Mutating a nanobody against a bacterial NIPSNAP family protein

The target is a bacterial NIPSNAP family protein with this sequence: MVTCYLKYVIDPYKLNEFEEYGKMWIRLVNKLGGTHQGYFLPHEGANNIAYALFTFPSLAAYEEYRVKMALDAECQEAYKFAEETKCILSYERSFMRPIFE

The starting nanobody, numbered sequentially and not by an antibody scheme, is: QVQLVESGGGLVQAGGSLRLSCAASRSVFNAFITGWYRQAPGKQRELVADIVGKSLISYADSVKGRFTIARDNAKNTAYLQMNSLKPEDTAVYYCNAITSDGKGENLWGQGTQVTVSS

Structure prediction before any mutation:
């Protein structure tokens, strides 16, 4: 099991657009074989930092997911939405070993 | 068949800089995903940086602020600018492109060695 941990720097004037983006990816990651564990938007603290977590059986499964994502029309539309709205300024990725009860 | 060829690797002292290039035989860097991976001996290959779509860029947290990915579609070339290099950055670096047209292609280069001495 491996969890992809994403940290986004977002435009604080476009939090609504970023929320729409996150809702798309919750469904799309689940569609393409991952387990999405949620998007986490600013509430208290920095107003421009958000997080997302999703899990795959392995790094190899994550790499297969990236190929599927590139071919999927809904994923392409989600990235086009982020490009058009410019809600995401940058983001970084870590892979972590999850522990579940 | 399209080939990806990395260049610009080599030996550099810690704190130094290198610029990696990845050239393609035809226009694949308008592909849906353009990325750089690295693999150190005895470790799994890791994603270092990517561009998704036209402009969505991500970095591994270990290189954020030090590395910059760029793409020049007119030259069919992708770049990885690596600054403030550390011995931990020592690896073979691979470029990757994933196309979204036709049948989709998942293209890999042969790799270029980067060695960072302390």
């Amino acid at each position: 099991m491996v969890t992809c941990y994403l940290k986004y720097v977002i435009d604080p004037y476009k939090l609504n657009e970023f929320e729409e983006y996150g809702k798309m990816w919750i469904r799309l990651v689940n569609k393409l074989g991952g387990t999405h564990q949620g998007y986490f938007l600013p509430h208290e603290g920095a107003n421009n930092i958000a997080y997302a977590l999703f899990t795959f059986p392995s790094l190899a499964a994550y790499e297969e997911y990236r190929v599927k994502m590139a071919l999927d029309a809904e994923c392409q539309e989600a990235y086009k939405f982020a490009e058009e709205t410019k809600c995401i300024l940058s983001y970084e990725r870590s892979f972590m070993r999850p522990i579940f009860e | 068949q399209v080939q990806l060829v990395e260049s610009g690797g080599g030996l550099v002292q810690a704190g130094g800089s290198l610029r990696l290039s990845c050239a393609a035989s035809r226009s694949v860097f308008n592909a849906f995903i353009t990325g750089w991976y690295r693999q150190a001996p005895g470790k799994q290959r890791e994603l270092v940086a990517d561009i998704v779509g036209k402009s969505l860029i991500s970095y591994a947290d270990s290189v954020k602020g030090r590395f910059t990915i760029a793409r020049d579609n007119a030259k069919n070339t992708a770049y990885l600018q690596m600054n403030s290099l550390k011995p931990e950055d020592t690896a073979v670096y691979y470029c990757n492109a994933i196309t979204s047209d036709g049948k989709g292609e998942n293209l890999w280069g042969q790799g270029t060695q980067v060695t960072v001495s302390s």

All structures and binding outcomes here are computed predictions, and none comes from an experiment.

Problem: Is G53→Y in the nanobody's CDR2 predicted to harm or help the complex?

Solution: It is predicted to help, and becomes the best design so far. Glycine only grazes target E83, whereas tyrosine lies against target Y79, K80 and E83, probably filling unused space. Nearby, binder S55 gains a hydrogen bond to target E83 as binder K54 loses its backbone bond there.

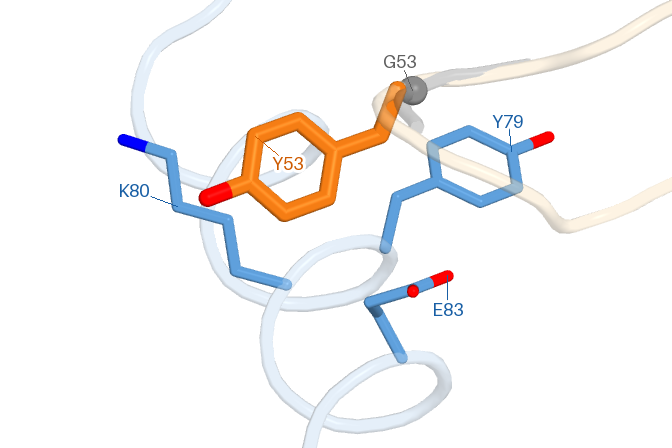
G53→Y, with the old residue in gray, the new in orange, and target Y79, K80 and E83 in blue. These views use one predicted model apiece and draw its polar contacts as dashes; only those that persist from model to model count as bonds in the text.

Problem: Could you tell me whether D50→F in CDR2, with G104→V in CDR3, tends to improve or spoil predicted binding?

Solution: The pair spoils it badly. Binder D50 forms a salt bridge with target R66, while binder G104 hardly reaches target L71. The variant cannot be placed reliably on the target. Losing the charge pair is a plausible cause, though neither mutation is tested alone.

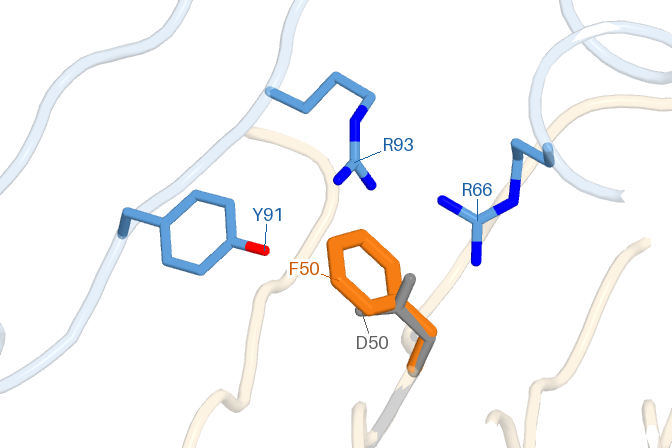
D50→F overlaid on the earlier design's pose, with target R66, Y91 and R93.

Problem: My budget covers only variants that improve binding. Does D50→Y with T99→P in CDR3 qualify?

Solution: It doesn't; predicted binding falls sharply, and no dependable pose emerges. Tyrosine cannot replace aspartate's salt bridge to target R66. Binder T99 only skims target L71, but proline could also distort the loop.

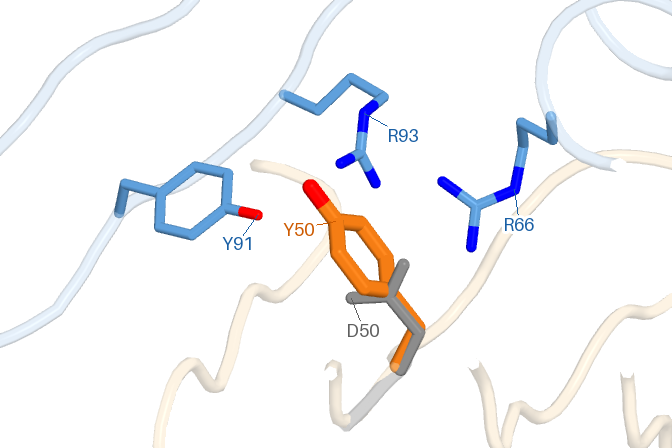
D50→Y overlaid on the earlier design's pose, with target R66, Y91 and R93.

Problem: Is N106→L in CDR3 harmful or helpful?

Solution: Very harmful, in the prediction. Either side chain rests on target V67, but binder R45 loses its salt bridge to target E63, and binder L47 leaves target R66. The branched leucine may shift how the framework sits against this helix.

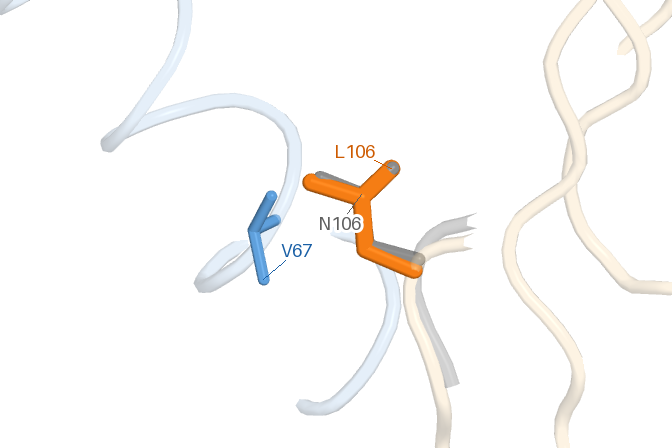
N106→L beside target V67.

Problem: Does S55→N in CDR2 tend to improve or spoil binding?

Solution: It is expected to spoil it. Serine hydrogen-bonds to target E83 through backbone and side chain, while the longer asparagine scarcely meets it, suggesting a poor fit. Binder D61 also loses its backbone pairing with target R93, and a new salt bridge from binder K64 to target E92 apparently cannot compensate.

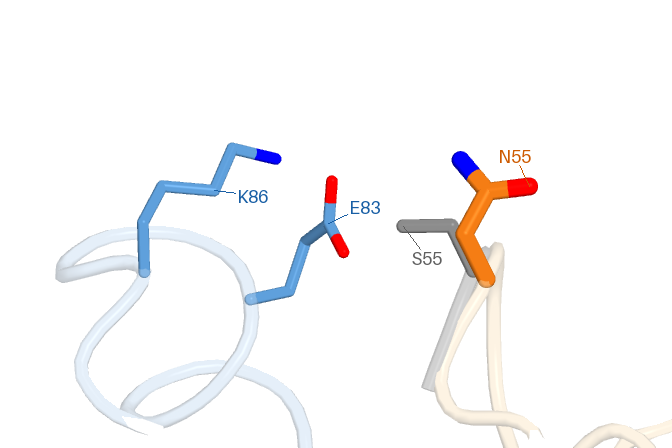
S55→N with target E83 and K86.

Problem: I can fund only improvements. Does F32→V in CDR1, with G104→D, qualify?

Solution: It doesn't; computed binding goes down. Phenylalanine spans target A70, Q76 and Y79, but valine reaches only A70. The new aspartate finds no stable partner. Reduced packing is a reasonable explanation, although either mutation could contribute.

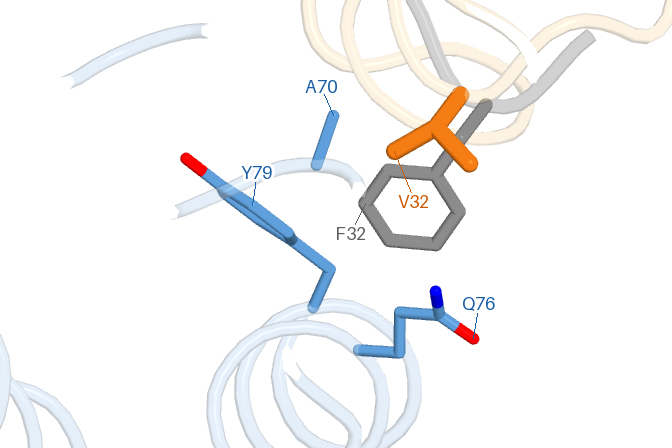
F32→V with target A70, Q76 and Y79.

Problem: Is Y59→R in CDR2, together with T99→Y, harmful or helpful?

Solution: Helpful, as modelled, and both mutations join the best design so far. Binder position 59 keeps its backbone hydrogen bonds to target Y91 and R93, and binder position 99 still only brushes target L71. Binder K64 trades a hydrogen bond to target S90 for a salt bridge with target E92, while nearing the like charge of target K7. These contacts do not settle which mutation helps.

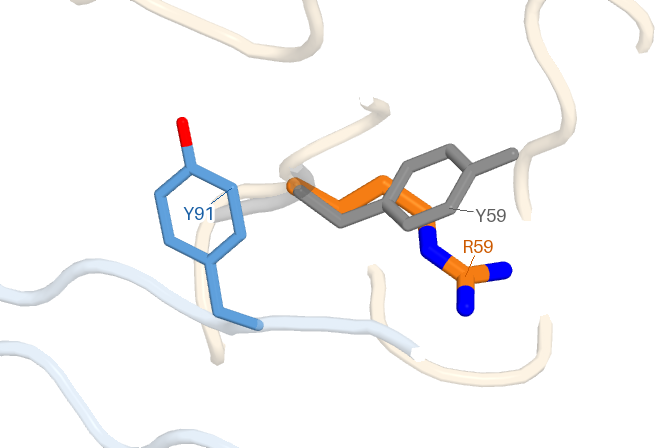
Y59→R beside target Y91.

Problem: Would you expect S100→T in CDR3 to improve or spoil binding?

Solution: It seems to do neither in the prediction, so serine stays. Serine sits at the fringe of target A70, L71 and Q76. Threonine, with its extra methyl group, settles against target L71 without evident benefit.

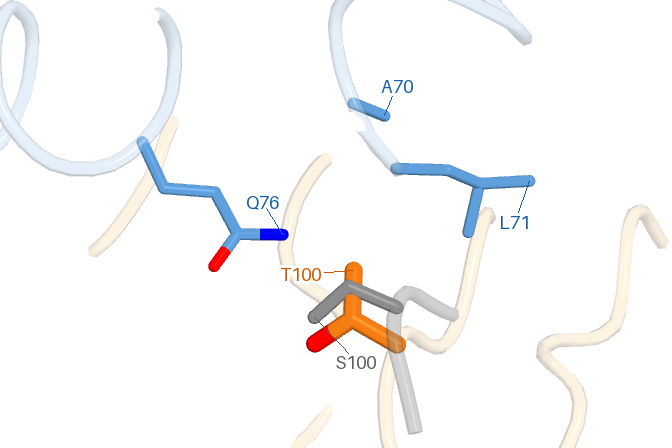
S100→T with target A70, L71 and Q76.

Problem: Only stronger binders fit my budget. Does F32→Y qualify?

Solution: It doesn't; predicted binding drops steeply. Tyrosine keeps phenylalanine's contacts with target A70 and Q76 but loses target Y79. The added hydroxyl may push the ring out of a snug, largely nonpolar site.

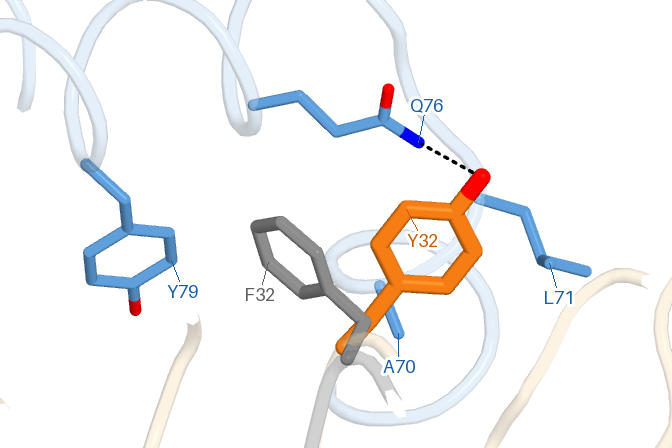
F32→Y with target A70, L71, Q76 and Y79.

Problem: Is F32→N combined with Y53→G harmful or helpful?

Solution: The prediction is very harmful. Asparagine touches target A70 and hydrogen-bonds to its backbone, but gives up target Q76 and Y79. Glycine forfeits the tyrosine's packing on target Y79, K80 and E83. Both mutations remove a ring from around target Y79, so they may share the blame.

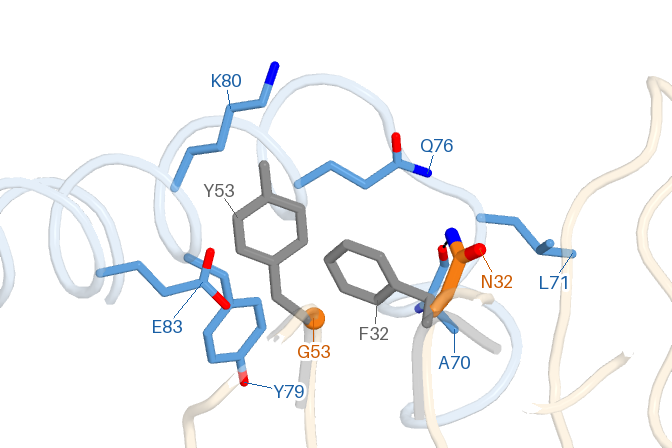
F32→N and Y53→G with target A70, L71, Q76, Y79, K80 and E83.

Problem: Please tell me whether S58→R in CDR2, with I98→L in CDR3, tends to improve or spoil binding.

Solution: It greatly spoils modelled binding. Serine hydrogen-bonds to target R93, whereas arginine puts a positive charge beside it, which probably repels. Leucine retains isoleucine's contacts with target R66, V67 and A70, though its different shape may also matter. Binder Y37 loses its hold on target E63 and R66, and binder Q44 leaves target L59.

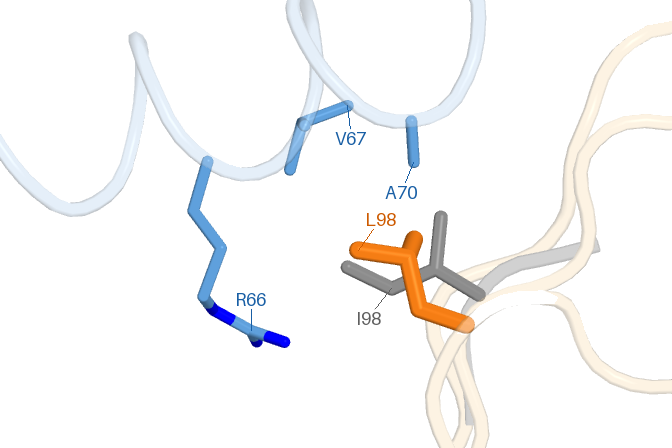
I98→L with target R66, V67 and A70.

Problem: I am paying only for gains in binding. Does K54→A in CDR2 qualify?

Solution: It doesn't; predicted binding declines. Lysine and alanine both lie against target E83, so the contacts leave this unexplained. Lysine's positive charge may be useful near that glutamate even without a salt bridge.

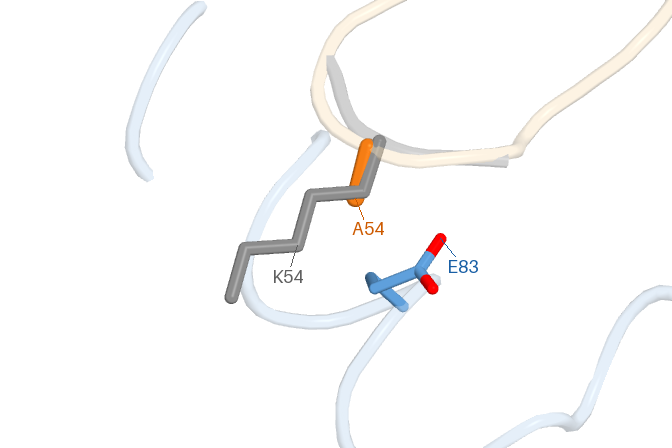
K54→A beside target E83.

Problem: Is Y53→R harmful or helpful to the complex?

Solution: Neither; it is predicted to be roughly neutral, and tyrosine stays. Arginine covers target Y79, K80 and E83 as tyrosine does, and adds a salt bridge with that glutamate. The cost of stripping water from the charges may offset the gain.

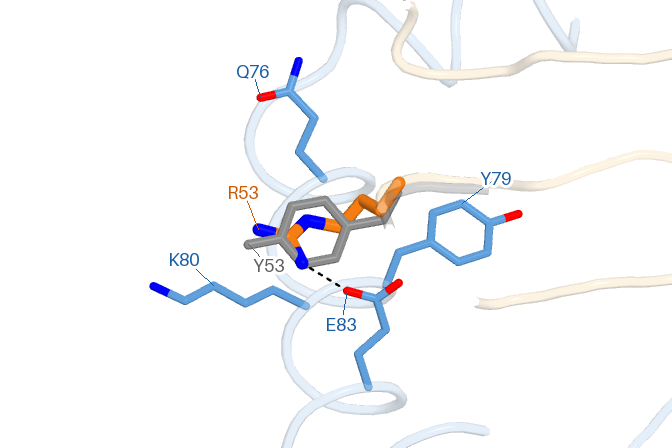
Y53→R with target Q76, Y79, K80 and E83.

Problem: Does S55→Y tend to improve or spoil binding?

Solution: It spoils computed binding severely. Serine's hydrogen bonds to target E83 give way to packing on target A82 and E83 and bonds to their backbone. Binder R59 loses its backbone pairing with target Y91, and binder L47 leaves target R66. As with asparagine, a larger residue seems to disturb a fit that suits serine.

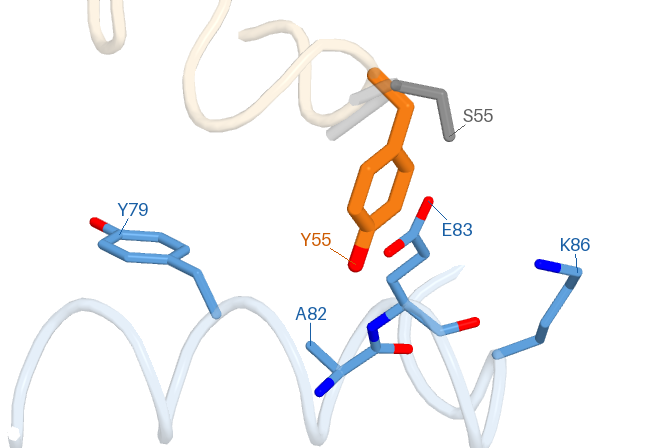
S55→Y with target Y79, A82, E83 and K86.

Problem: My budget is for improvements only. Does Y53→R with S58→G qualify?

Solution: It qualifies; predicted binding goes up, making this the best design so far. Arginine again keeps the packing and adds a salt bridge to target E83, despite nearby target K80. Glycine gives up serine's packing on target Y91 and hydrogen bond to target R93. Since Y53→R alone is neutral, S58→G appears to make the difference, at least alongside arginine. Lost contacts do not explain a gain, but glycine may let the binder settle more comfortably.

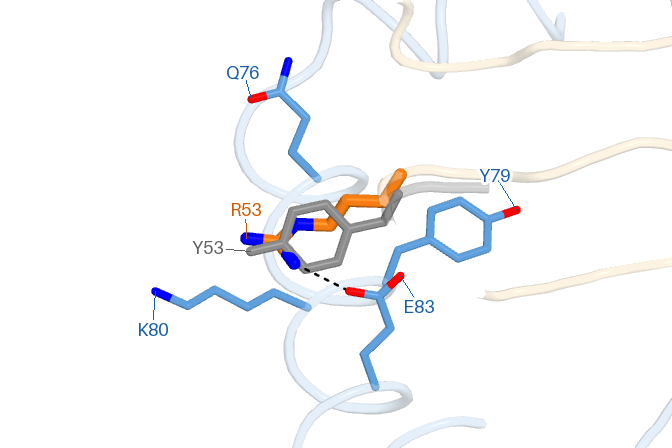
Y53→R with target Q76, Y79, K80 and E83.

Problem: Is D50→Y together with S100→T harmful or helpful?

Solution: Very harmful, by prediction, with no trustworthy placement of the binder. Binder D50 pairs with target R66 and R93, while binder S100 is peripheral. Because S100→T alone is neutral on an earlier design, replacing the aspartate is the likely cause.

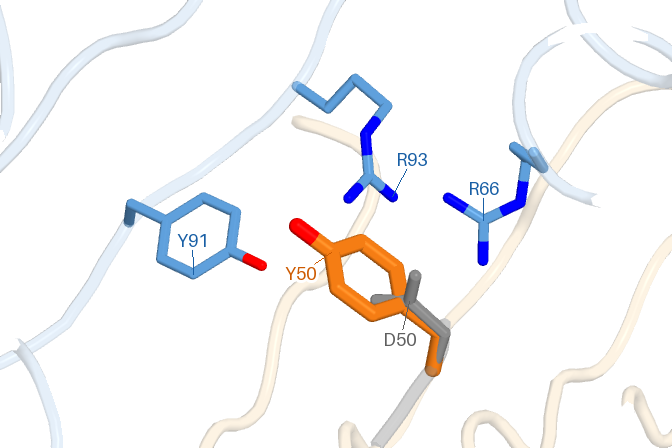
D50→Y overlaid on the earlier design's pose, with target R66, Y91 and R93.

Problem: Could you say whether R53→E with G58→V tends to improve or spoil binding?

Solution: It is expected to spoil it greatly. Glutamate still touches target Y79 and E83, but loses target K80 and replaces a salt bridge with neighbouring acids. Valine presses on target Y91, E92 and R93, where glycine makes little contact. Repulsion, crowding or both could be responsible.

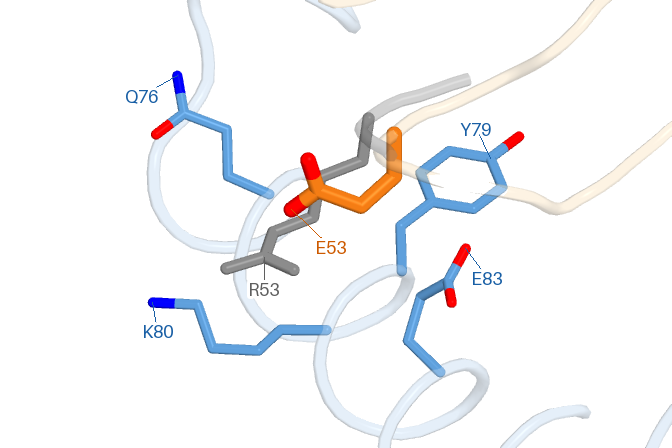
R53→E with target Q76, Y79, K80 and E83.

Problem: I can afford only variants that bind better. Does R59→Y qualify?

Solution: It doesn't; predicted binding is flat, and arginine stays. Either residue pairs with target R93 through the backbone, which probably explains the tolerance. New hydrogen bonds from binder D61 to target S94 and binder K64 to target S90 bring no clear benefit. This hints that T99→Y mattered in the earlier pair, though it is never tested alone.

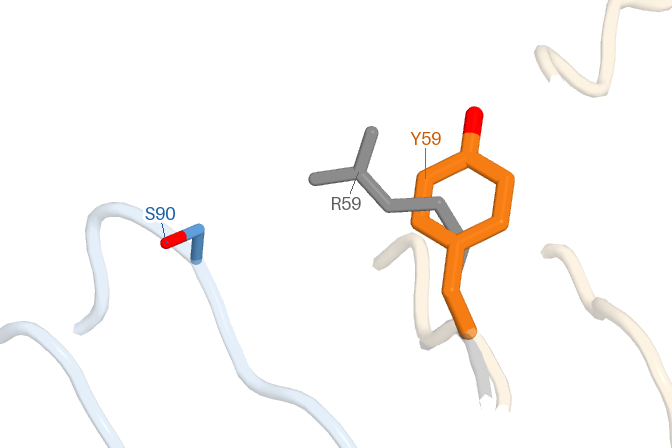
R59→Y beside target S90.

The best design overall carries G53→R, S58→G, Y59→R and T99→Y. It has a confidently modelled interface and is predicted to bind far better than the start. Its sequence is: QVQLVESGGGLVQAGGSLRLSCAASRSVFNAFITGWYRQAPGKQRELVADIVRKSLIGRADSVKGRFTIARDNAKNTAYLQMNSLKPEDTAVYYCNAIYSDGKGENLWGQGTQVTVSS

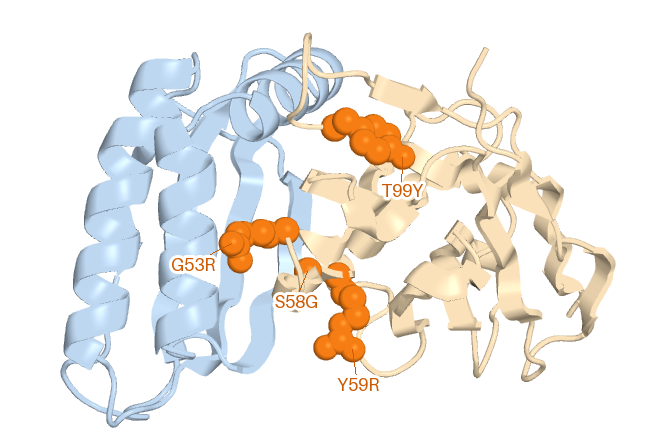
The whole final complex, with the target pale blue, the binder pale orange, and side chains that differ from the start as orange spheres.

Against this target, the predictions favor aspartate at binder position 50, facing target R66 and R93, and phenylalanine at binder position 32, spanning target A70, Q76 and Y79. Around target E83, they favor a binder with a large tyrosine or arginine at 53, lysine at 54 and a small hydrogen-bonding serine at 55. Along the target strand bearing R93, they favor glycine at binder position 58, at least with binder R53, while binder position 59 bonds through its backbone and accepts tyrosine or arginine. Binder Y37, R45, L47, I98 and N106 hold the target helix bearing E63, R66 and V67.

The binder changes to avoid, as predicted, are aromatic residues at 50, tyrosine at 32, alanine at 54, larger residues at 55 and leucine at 106. Paired mutations also caution, less conclusively, against smaller residues at 32, an acid at 53, and arginine or valine at 58.